Editing a minibinder against a bacterial DUF2442 protein

The target is a DUF2442 domain-containing protein from bacteria.

Target sequence: MLSINSAKYADKYNLQLTFNNGREGMVNLEDIVLKDKRKIFLKLKDISNFKNFKVDHSTVVWFNELDLAPEYLFYLAFKEDKNLQGQFKKWGYIA

Starting binder sequence: MSEVERVRRYLEERLREALEELERSGFSDEVYLRLKKRLLKEFKRLVKANPAFKEVVDKYRSMFSYPIPKNIERYFQ

All structures and binding outcomes here are computed predictions, not measurements.

Round 1. Does K36E/K70Y confer improved recognition of the target? Prediction: No, recognition worsens. The binder's Lys36, in helix 2, reverses its charge, and its loop residue Lys70 becomes aromatic. Neither the starting design nor the variant can be placed reliably on the target, so contacts cannot explain the loss. The starting design remains the parent sequence, the best so far and the basis for the next edit.

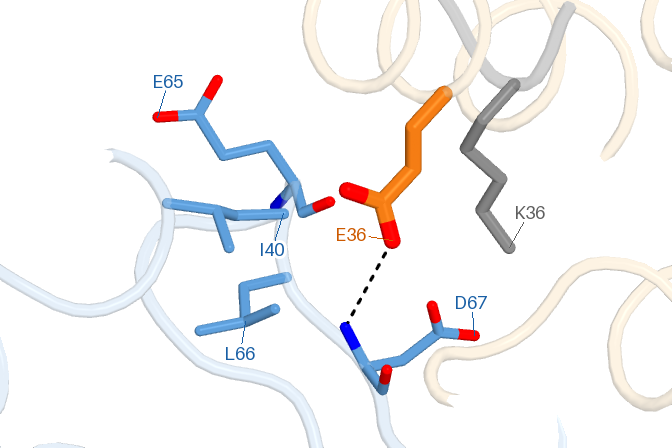
K36E near target Ile40, Glu65, Leu66 and Asp67, with the old side chain gray, the new one orange and target residues blue. Only one of the repeated predictions is pictured each time, with dashes for its possible hydrogen bonds; the text follows the consensus of the predictions, so the two can differ.

Round 2. Is S65E deleterious to binding of the target? Prediction: Yes, it is deleterious. A small, neutral serine in a binder loop gives way to a longer, negatively charged side chain. With no dependable model of either complex, it is unclear whether size or charge matters. Ser65 stays.

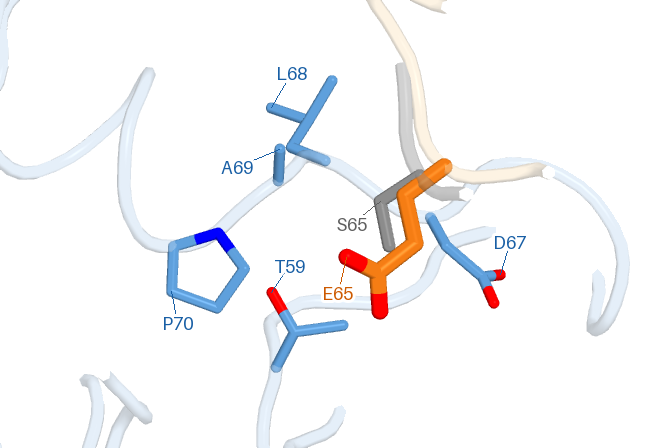
S65E with target Thr59, Asp67, Leu68, Ala69 and Pro70.

Round 3. Does the Y66S variant gain or lose affinity for the target? Prediction: It loses affinity. The binder loop keeps a hydroxyl at position 66 but gives up an aromatic ring. Losing that nonpolar bulk may be the cost, though neither design docks convincingly enough to show it. The edit is dropped.

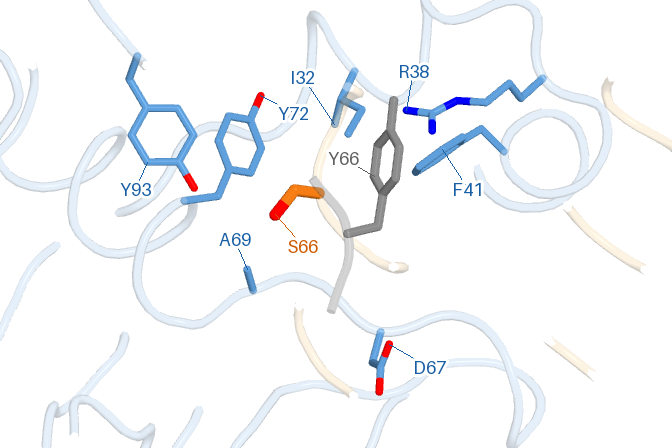
Y66S with target Arg38, Phe41, Asp67, Ala69 and Tyr72.

Round 4. How does the L40V variant bind compared with the parent sequence? Prediction: It binds about as well. Valine is shorter than leucine and less suited to helices, but it keeps this position in binder helix 2 hydrophobic, which may be enough. The binding geometry is still uncertain, and Leu40 is retained.

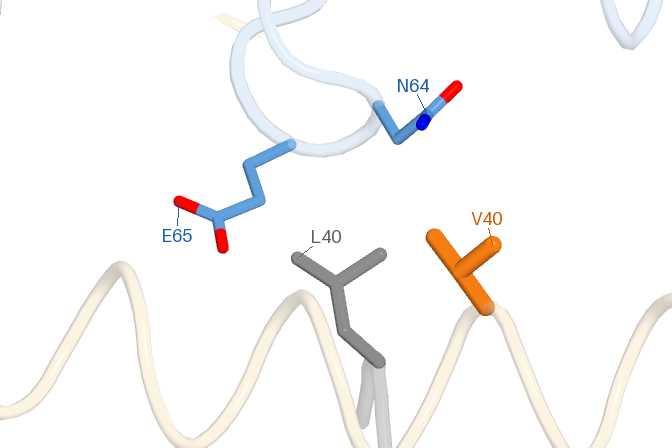
L40V with target Asn64 and Glu65.

Round 5. How does L33M/S65D alter the way the binder recognises the target? Prediction: Recognition worsens. Binder helix 2 receives a flexible methionine and the loop an aspartate. The result echoes S65E and suggests that an acid is unwelcome at position 65, but the methionine could also contribute, and no trustworthy contacts settle the matter. Neither edit is kept.

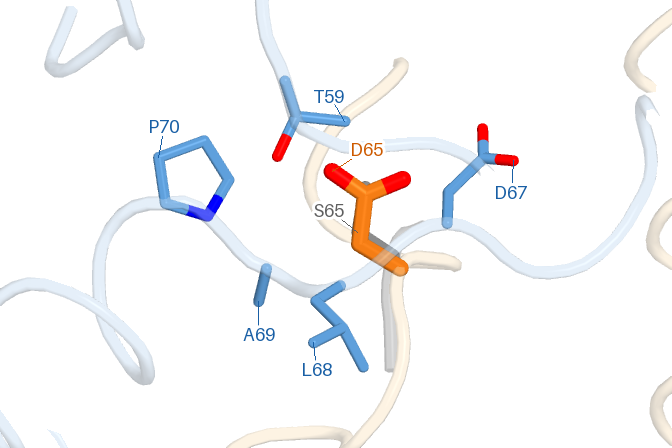
S65D with target Thr59, Asp67, Leu68, Ala69 and Pro70.

Round 6. Does P69K confer improved recognition of the target? Prediction: Yes, recognition improves greatly. The binder now takes up a well-defined position on the target, yet its new loop residue, Lys69, only grazes target Trp91. So light a contact hardly explains the gain. Proline restricts the backbone, and removing it may let the loop adopt a shape that fits. P69K enters the parent sequence.

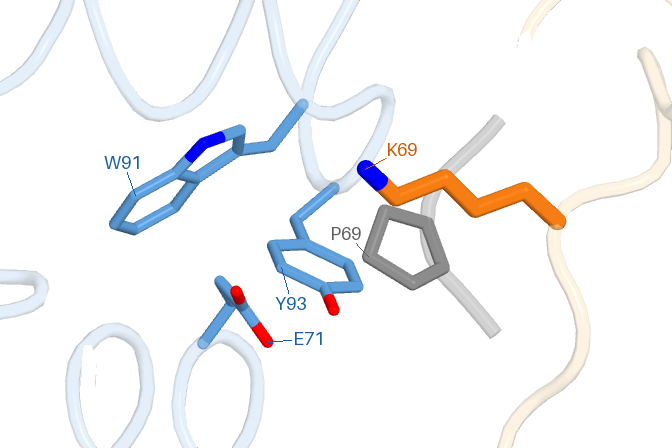
P69K with target Glu71, Trp91 and Tyr93.

Round 7. Is D29I/S62N/S65K deleterious to binding? Prediction: Yes, severely. In the parent sequence, Asp29 of helix 2 forms a salt bridge with target Arg38, Ser62 of helix 3 brushes target Met1 and Pro70, and Ser65 rests against target Asp67 and Ala69. Isoleucine cannot keep the salt bridge, and larger residues may crowd the serine sites. The variant has no reliable placement, so the causes cannot be separated, and it is discarded.

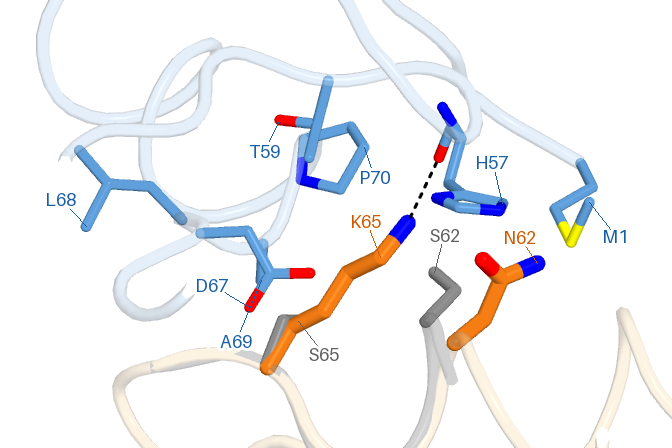
S65K and S62N with target Met1, His57, Asp67, Ala69 and Pro70.

Round 8. Does the D58E/K69R variant gain or lose affinity? Prediction: It loses a great deal. Both edits preserve charge, yet the complex is no longer well defined. Binder Asp58, in helix 3, lies against target His57 and hydrogen bonds to it, and glutamate's extra carbon may misplace the acid. Arginine's broader tip could also fit poorly near target Trp91. The parent sequence stands.

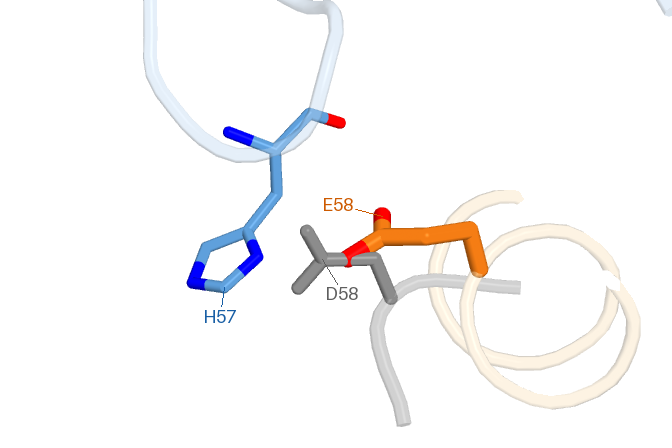
D58E with target His57.

Round 9. How does the R61H variant bind compared with the parent sequence? Prediction: It binds far more weakly. From binder helix 3, Arg61 reaches three target residues: it packs against and hydrogen bonds to His57, hydrogen bonds to the Asn64 backbone, and forms a salt bridge with Asp67. With the shorter, mostly neutral histidine, no convincing complex emerges. In this sequence context the binder seems to depend on those links, and Arg61 stays.

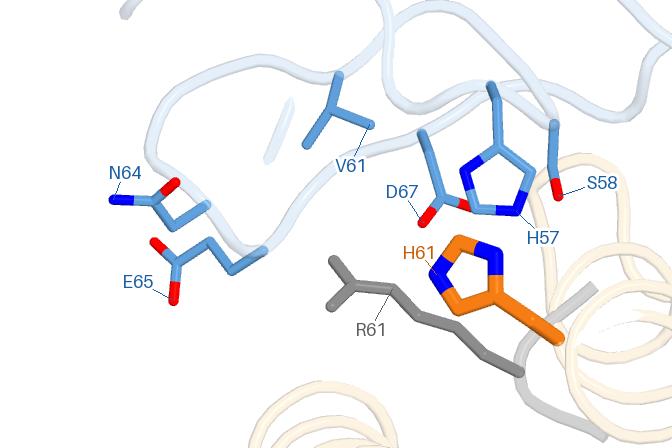
R61H with target His57, Ser58, Asn64, Glu65 and Asp67.

Round 10. How does K37R alter recognition of the target? Prediction: Recognition improves. Lys37, in binder helix 2, has no lasting contact with the target, whereas Arg37 forms a salt bridge with target Glu65. The charge is the same, so the gain probably comes from arginine's longer reach and its flat guanidinium group, which pairs well with a carboxylate. K37R is carried forward.

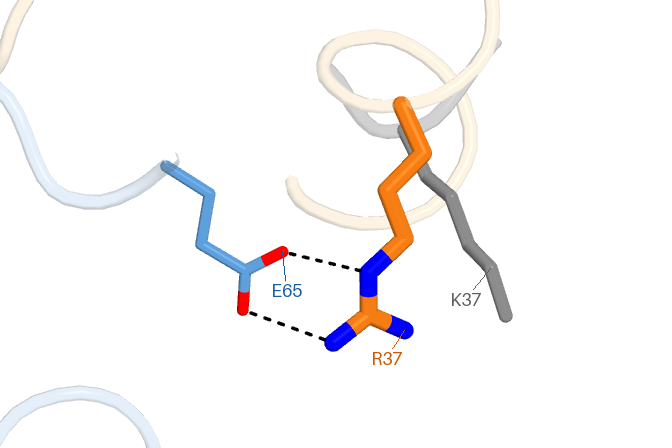
K37R with target Glu65.

Round 11. Does K36Y/D58E/K59R confer improved recognition? Prediction: No, recognition worsens sharply. Tyrosine cannot replace the salt bridge from binder Lys36 to target Asp67. The other edits alter helix 3, where Asp58 hydrogen bonds to target His57 and Lys59 leans on target Met1. The variant cannot be docked with confidence and is set aside. D58E has now featured in two large losses, though never alone.

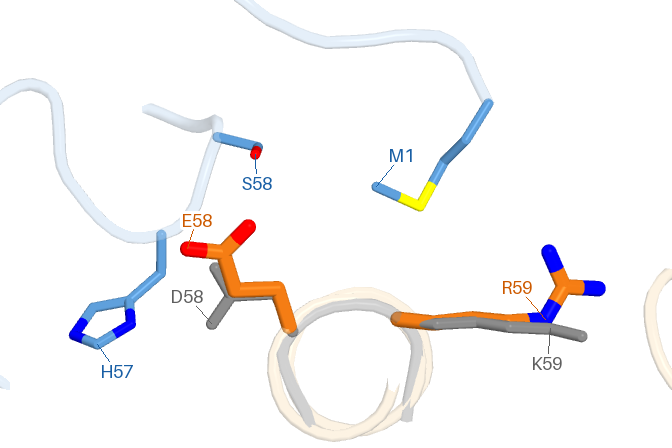
D58E and K59R, with the variant laid onto the earlier design's pose, near target Met1, His57 and Ser58.

Round 12. Is F27D/P67E deleterious to binding? Prediction: Yes, strongly. Both edits lie in binder loops. Asp27 loses the faint contact that Phe27 makes with target Arg38. Glu67 keeps proline's contact with target Tyr72, adds target Ile32 and pairs with Arg38, but sits close to the like charge of target Asp36. The binder shifts, gaining a hydrogen bond to target Asp67 while losing others to target Asp36, His57 and the Lys39 backbone. The disruption apparently outweighs the new salt bridge, and both edits are dropped.

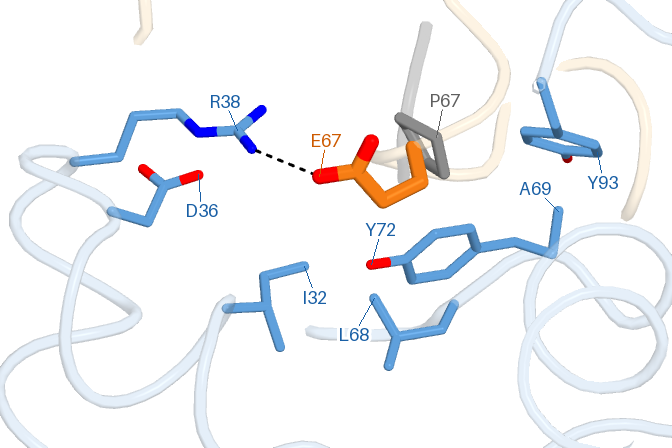
P67E with target Ile32, Asp36, Arg38 and Tyr72.

Round 13. Does the K36R variant gain or lose affinity? Prediction: It loses affinity by a wide margin. Binder Arg36 keeps the salt bridge with target Asp67, packs against that residue and adds a hydrogen bond to the backbone of target Glu65. However, its neighbour Arg37 loses its own salt bridge with Glu65. The adjacent arginines may compete for room at this acidic patch. Lys36 is retained.

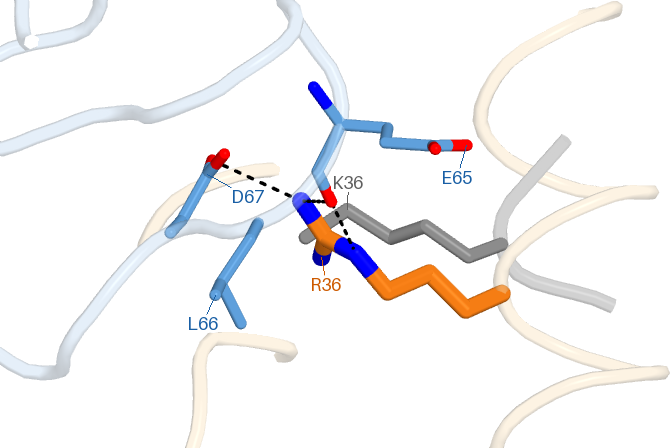
K36R with target Glu65, Leu66 and Asp67.

Round 14. How does the A52K/K59E/Y60I variant bind compared with the parent sequence? Prediction: It binds more tightly. None of the new residues, all in binder helix 3, touches the target consistently, and position 59 gives up its contact with target Met1. Elsewhere, binder Tyr66 gains packing against target Ile40. The benefit may be indirect, through the stability or seating of the helix, and no single edit can be credited. All three join the parent sequence.

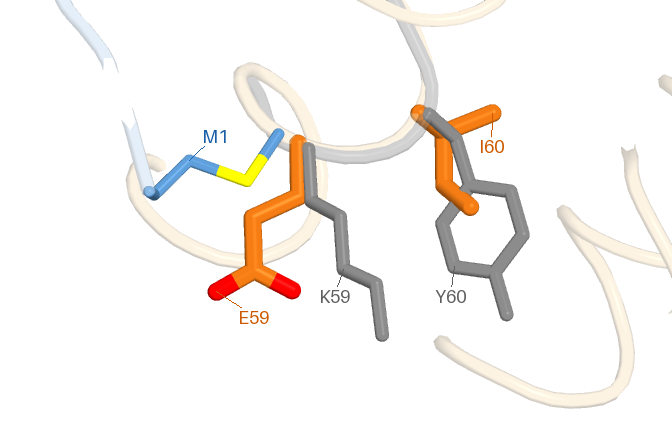
K59E and Y60I with target Met1.

Round 15. How does L40E/E59Q alter recognition of the target? Prediction: Recognition becomes much worse. Binder Leu40 lies against target Glu65, whereas Glu40 brings a negative charge close to target Asp67. Binder Gln59 touches target Met1 and Ser65 gains a hydrogen bond to Asp67, but binder Asp58 loses its bond to target His57, and Arg61 its links to Asp67 and the target's Asn64 backbone. Charge repulsion is a plausible cause, although L40E is not tested alone. Neither edit is kept.

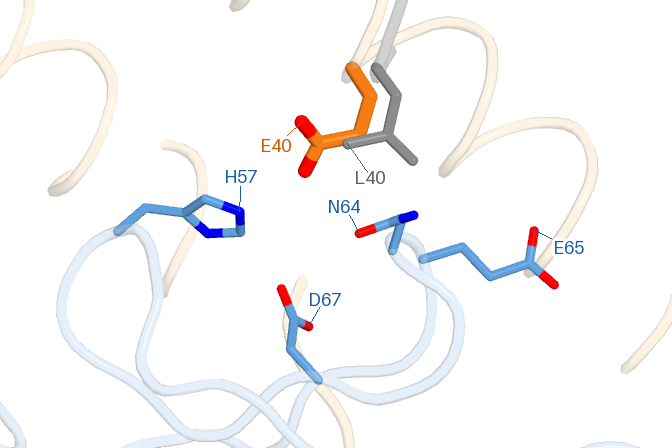
L40E with target His57, Asn64, Glu65 and Asp67.

Round 16. Does Y66F confer improved recognition? Prediction: No, recognition is essentially unaffected. Either ring on the binder loop nestles among target Arg38, Ile40, Phe41 and Leu68, while the residue's backbone hydrogen bonds to the backbones of target Asp67 and Ala69. The hydroxyl therefore seems dispensable. Binder Lys69 gains a hydrogen bond to the target's Trp91 backbone without evident benefit, and Tyr66 stays.

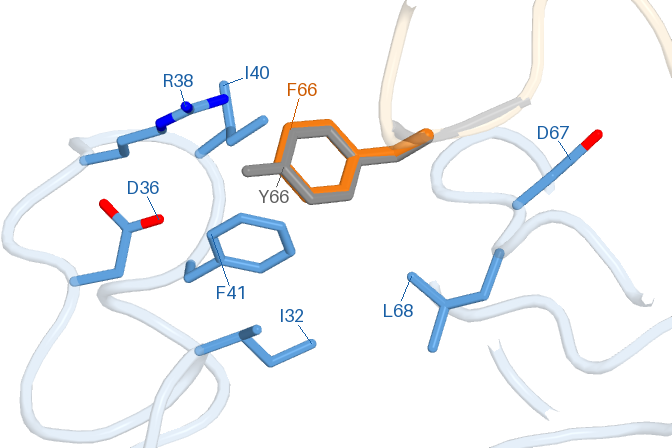
Y66F with target Arg38, Ile40, Phe41, Asp67 and Leu68.

Round 17. Is L33H deleterious to binding? Prediction: Yes, markedly. Leu33, in binder helix 2, makes a hydrophobic contact with target Ile40. Histidine still touches Ile40 and also reaches target Arg38, but binder Asp29 and Tyr66 both lose their packing against Ile40. Asp29 also loses its hydrogen bond to the target's Lys39 backbone and ends up near the like charge of target Asp36. A polar ring seems to unsettle this whole cluster, so Leu33 remains.

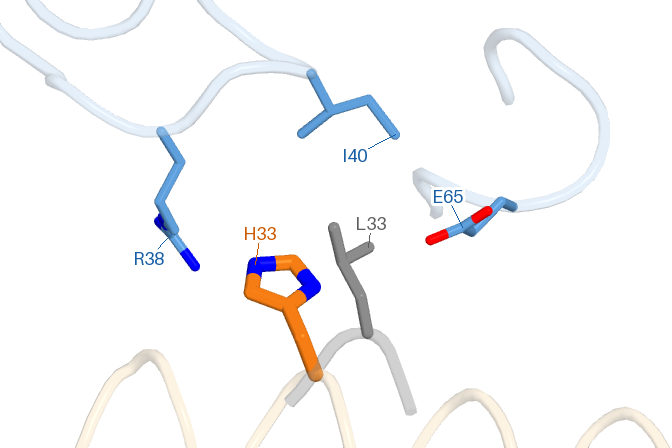
L33H with target Arg38, Ile40 and Glu65.

Round 18. Does the R61H/Y66L variant gain or lose affinity? Prediction: It gains affinity. Binder Leu66 gives up contact with target Arg38 and Leu68 but keeps Ile40, Phe41 and both backbone hydrogen bonds. Binder His61 packs against target His57 and Asp67, trading arginine's polar links for a hydrogen bond to Asp67. Binder Asp58 gains a hydrogen bond to target Ser58, and binder Ser65 exchanges packing against Asp67 for a hydrogen bond. Since R61H alone is very costly in round 9, the smaller leucine, the edits adopted since, or both may let histidine fit. Both edits are kept.

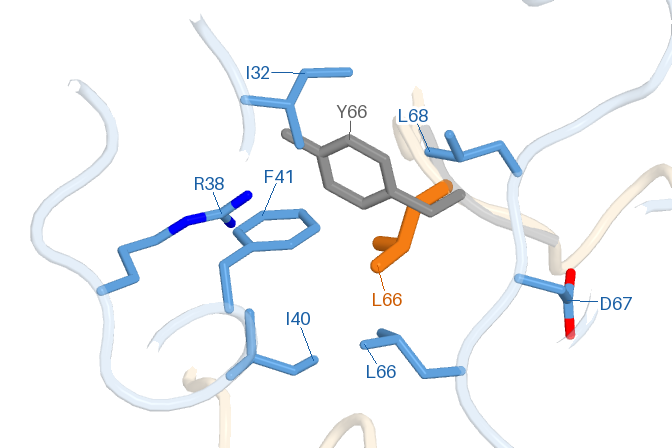
Y66L with target Arg38, Ile40, Phe41, Asp67 and Leu68.

The best design overall comes from round 18 and carries K37R/A52K/K59E/Y60I/R61H/Y66L/P69K. It is predicted to bind far better than the starting design, through a confidently modelled interface.

Final binder sequence: MSEVERVRRYLEERLREALEELERSGFSDEVYLRLKRRLLKEFKRLVKANPKFKEVVDEIHSMFSLPIKKNIERYFQ

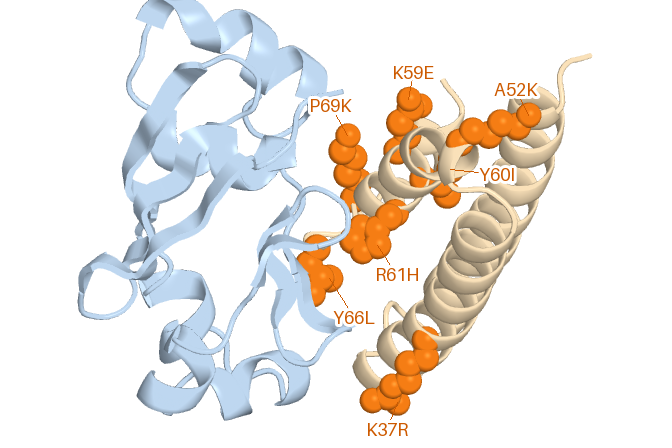
The final complex, with the target pale blue, the binder pale orange and the side chains that differ from the start as orange spheres.

The predictions favor a binder that surrounds the target's acidic Glu65 and Asp67 with positive charges and hydrogen bond donors. Binder Lys36 and Arg37 supply the salt bridges, His61 and Ser65 hydrogen bond to Asp67, and a nonpolar Leu40 rests against Glu65. Nearby, a short acid at binder position 58 engages target His57 and Ser58.

They also favor hydrophobic cover for target Ile40, provided by binder Tyr32, Leu33 and Leu66, with Asp29 pairing with target Arg38 alongside. Binder position 66 also covers target Phe41 and bonds to the target backbone, and it seems to need nonpolar bulk but not necessarily a ring. Further along the loop, Pro67 meets target Tyr72, and Lys69 reaches the backbone of target Trp91.

In the binder, the predictions disfavor proline at 69, histidine at 33, serine at 66, arginine at 36 and glutamate at 65. Acids at 40 and 67, close to target aspartates, also look risky, though they appear only alongside other edits. Preserving charge does not guarantee a preserved fit, and position 61 shows that a side chain's predicted value can depend on the sequence around it.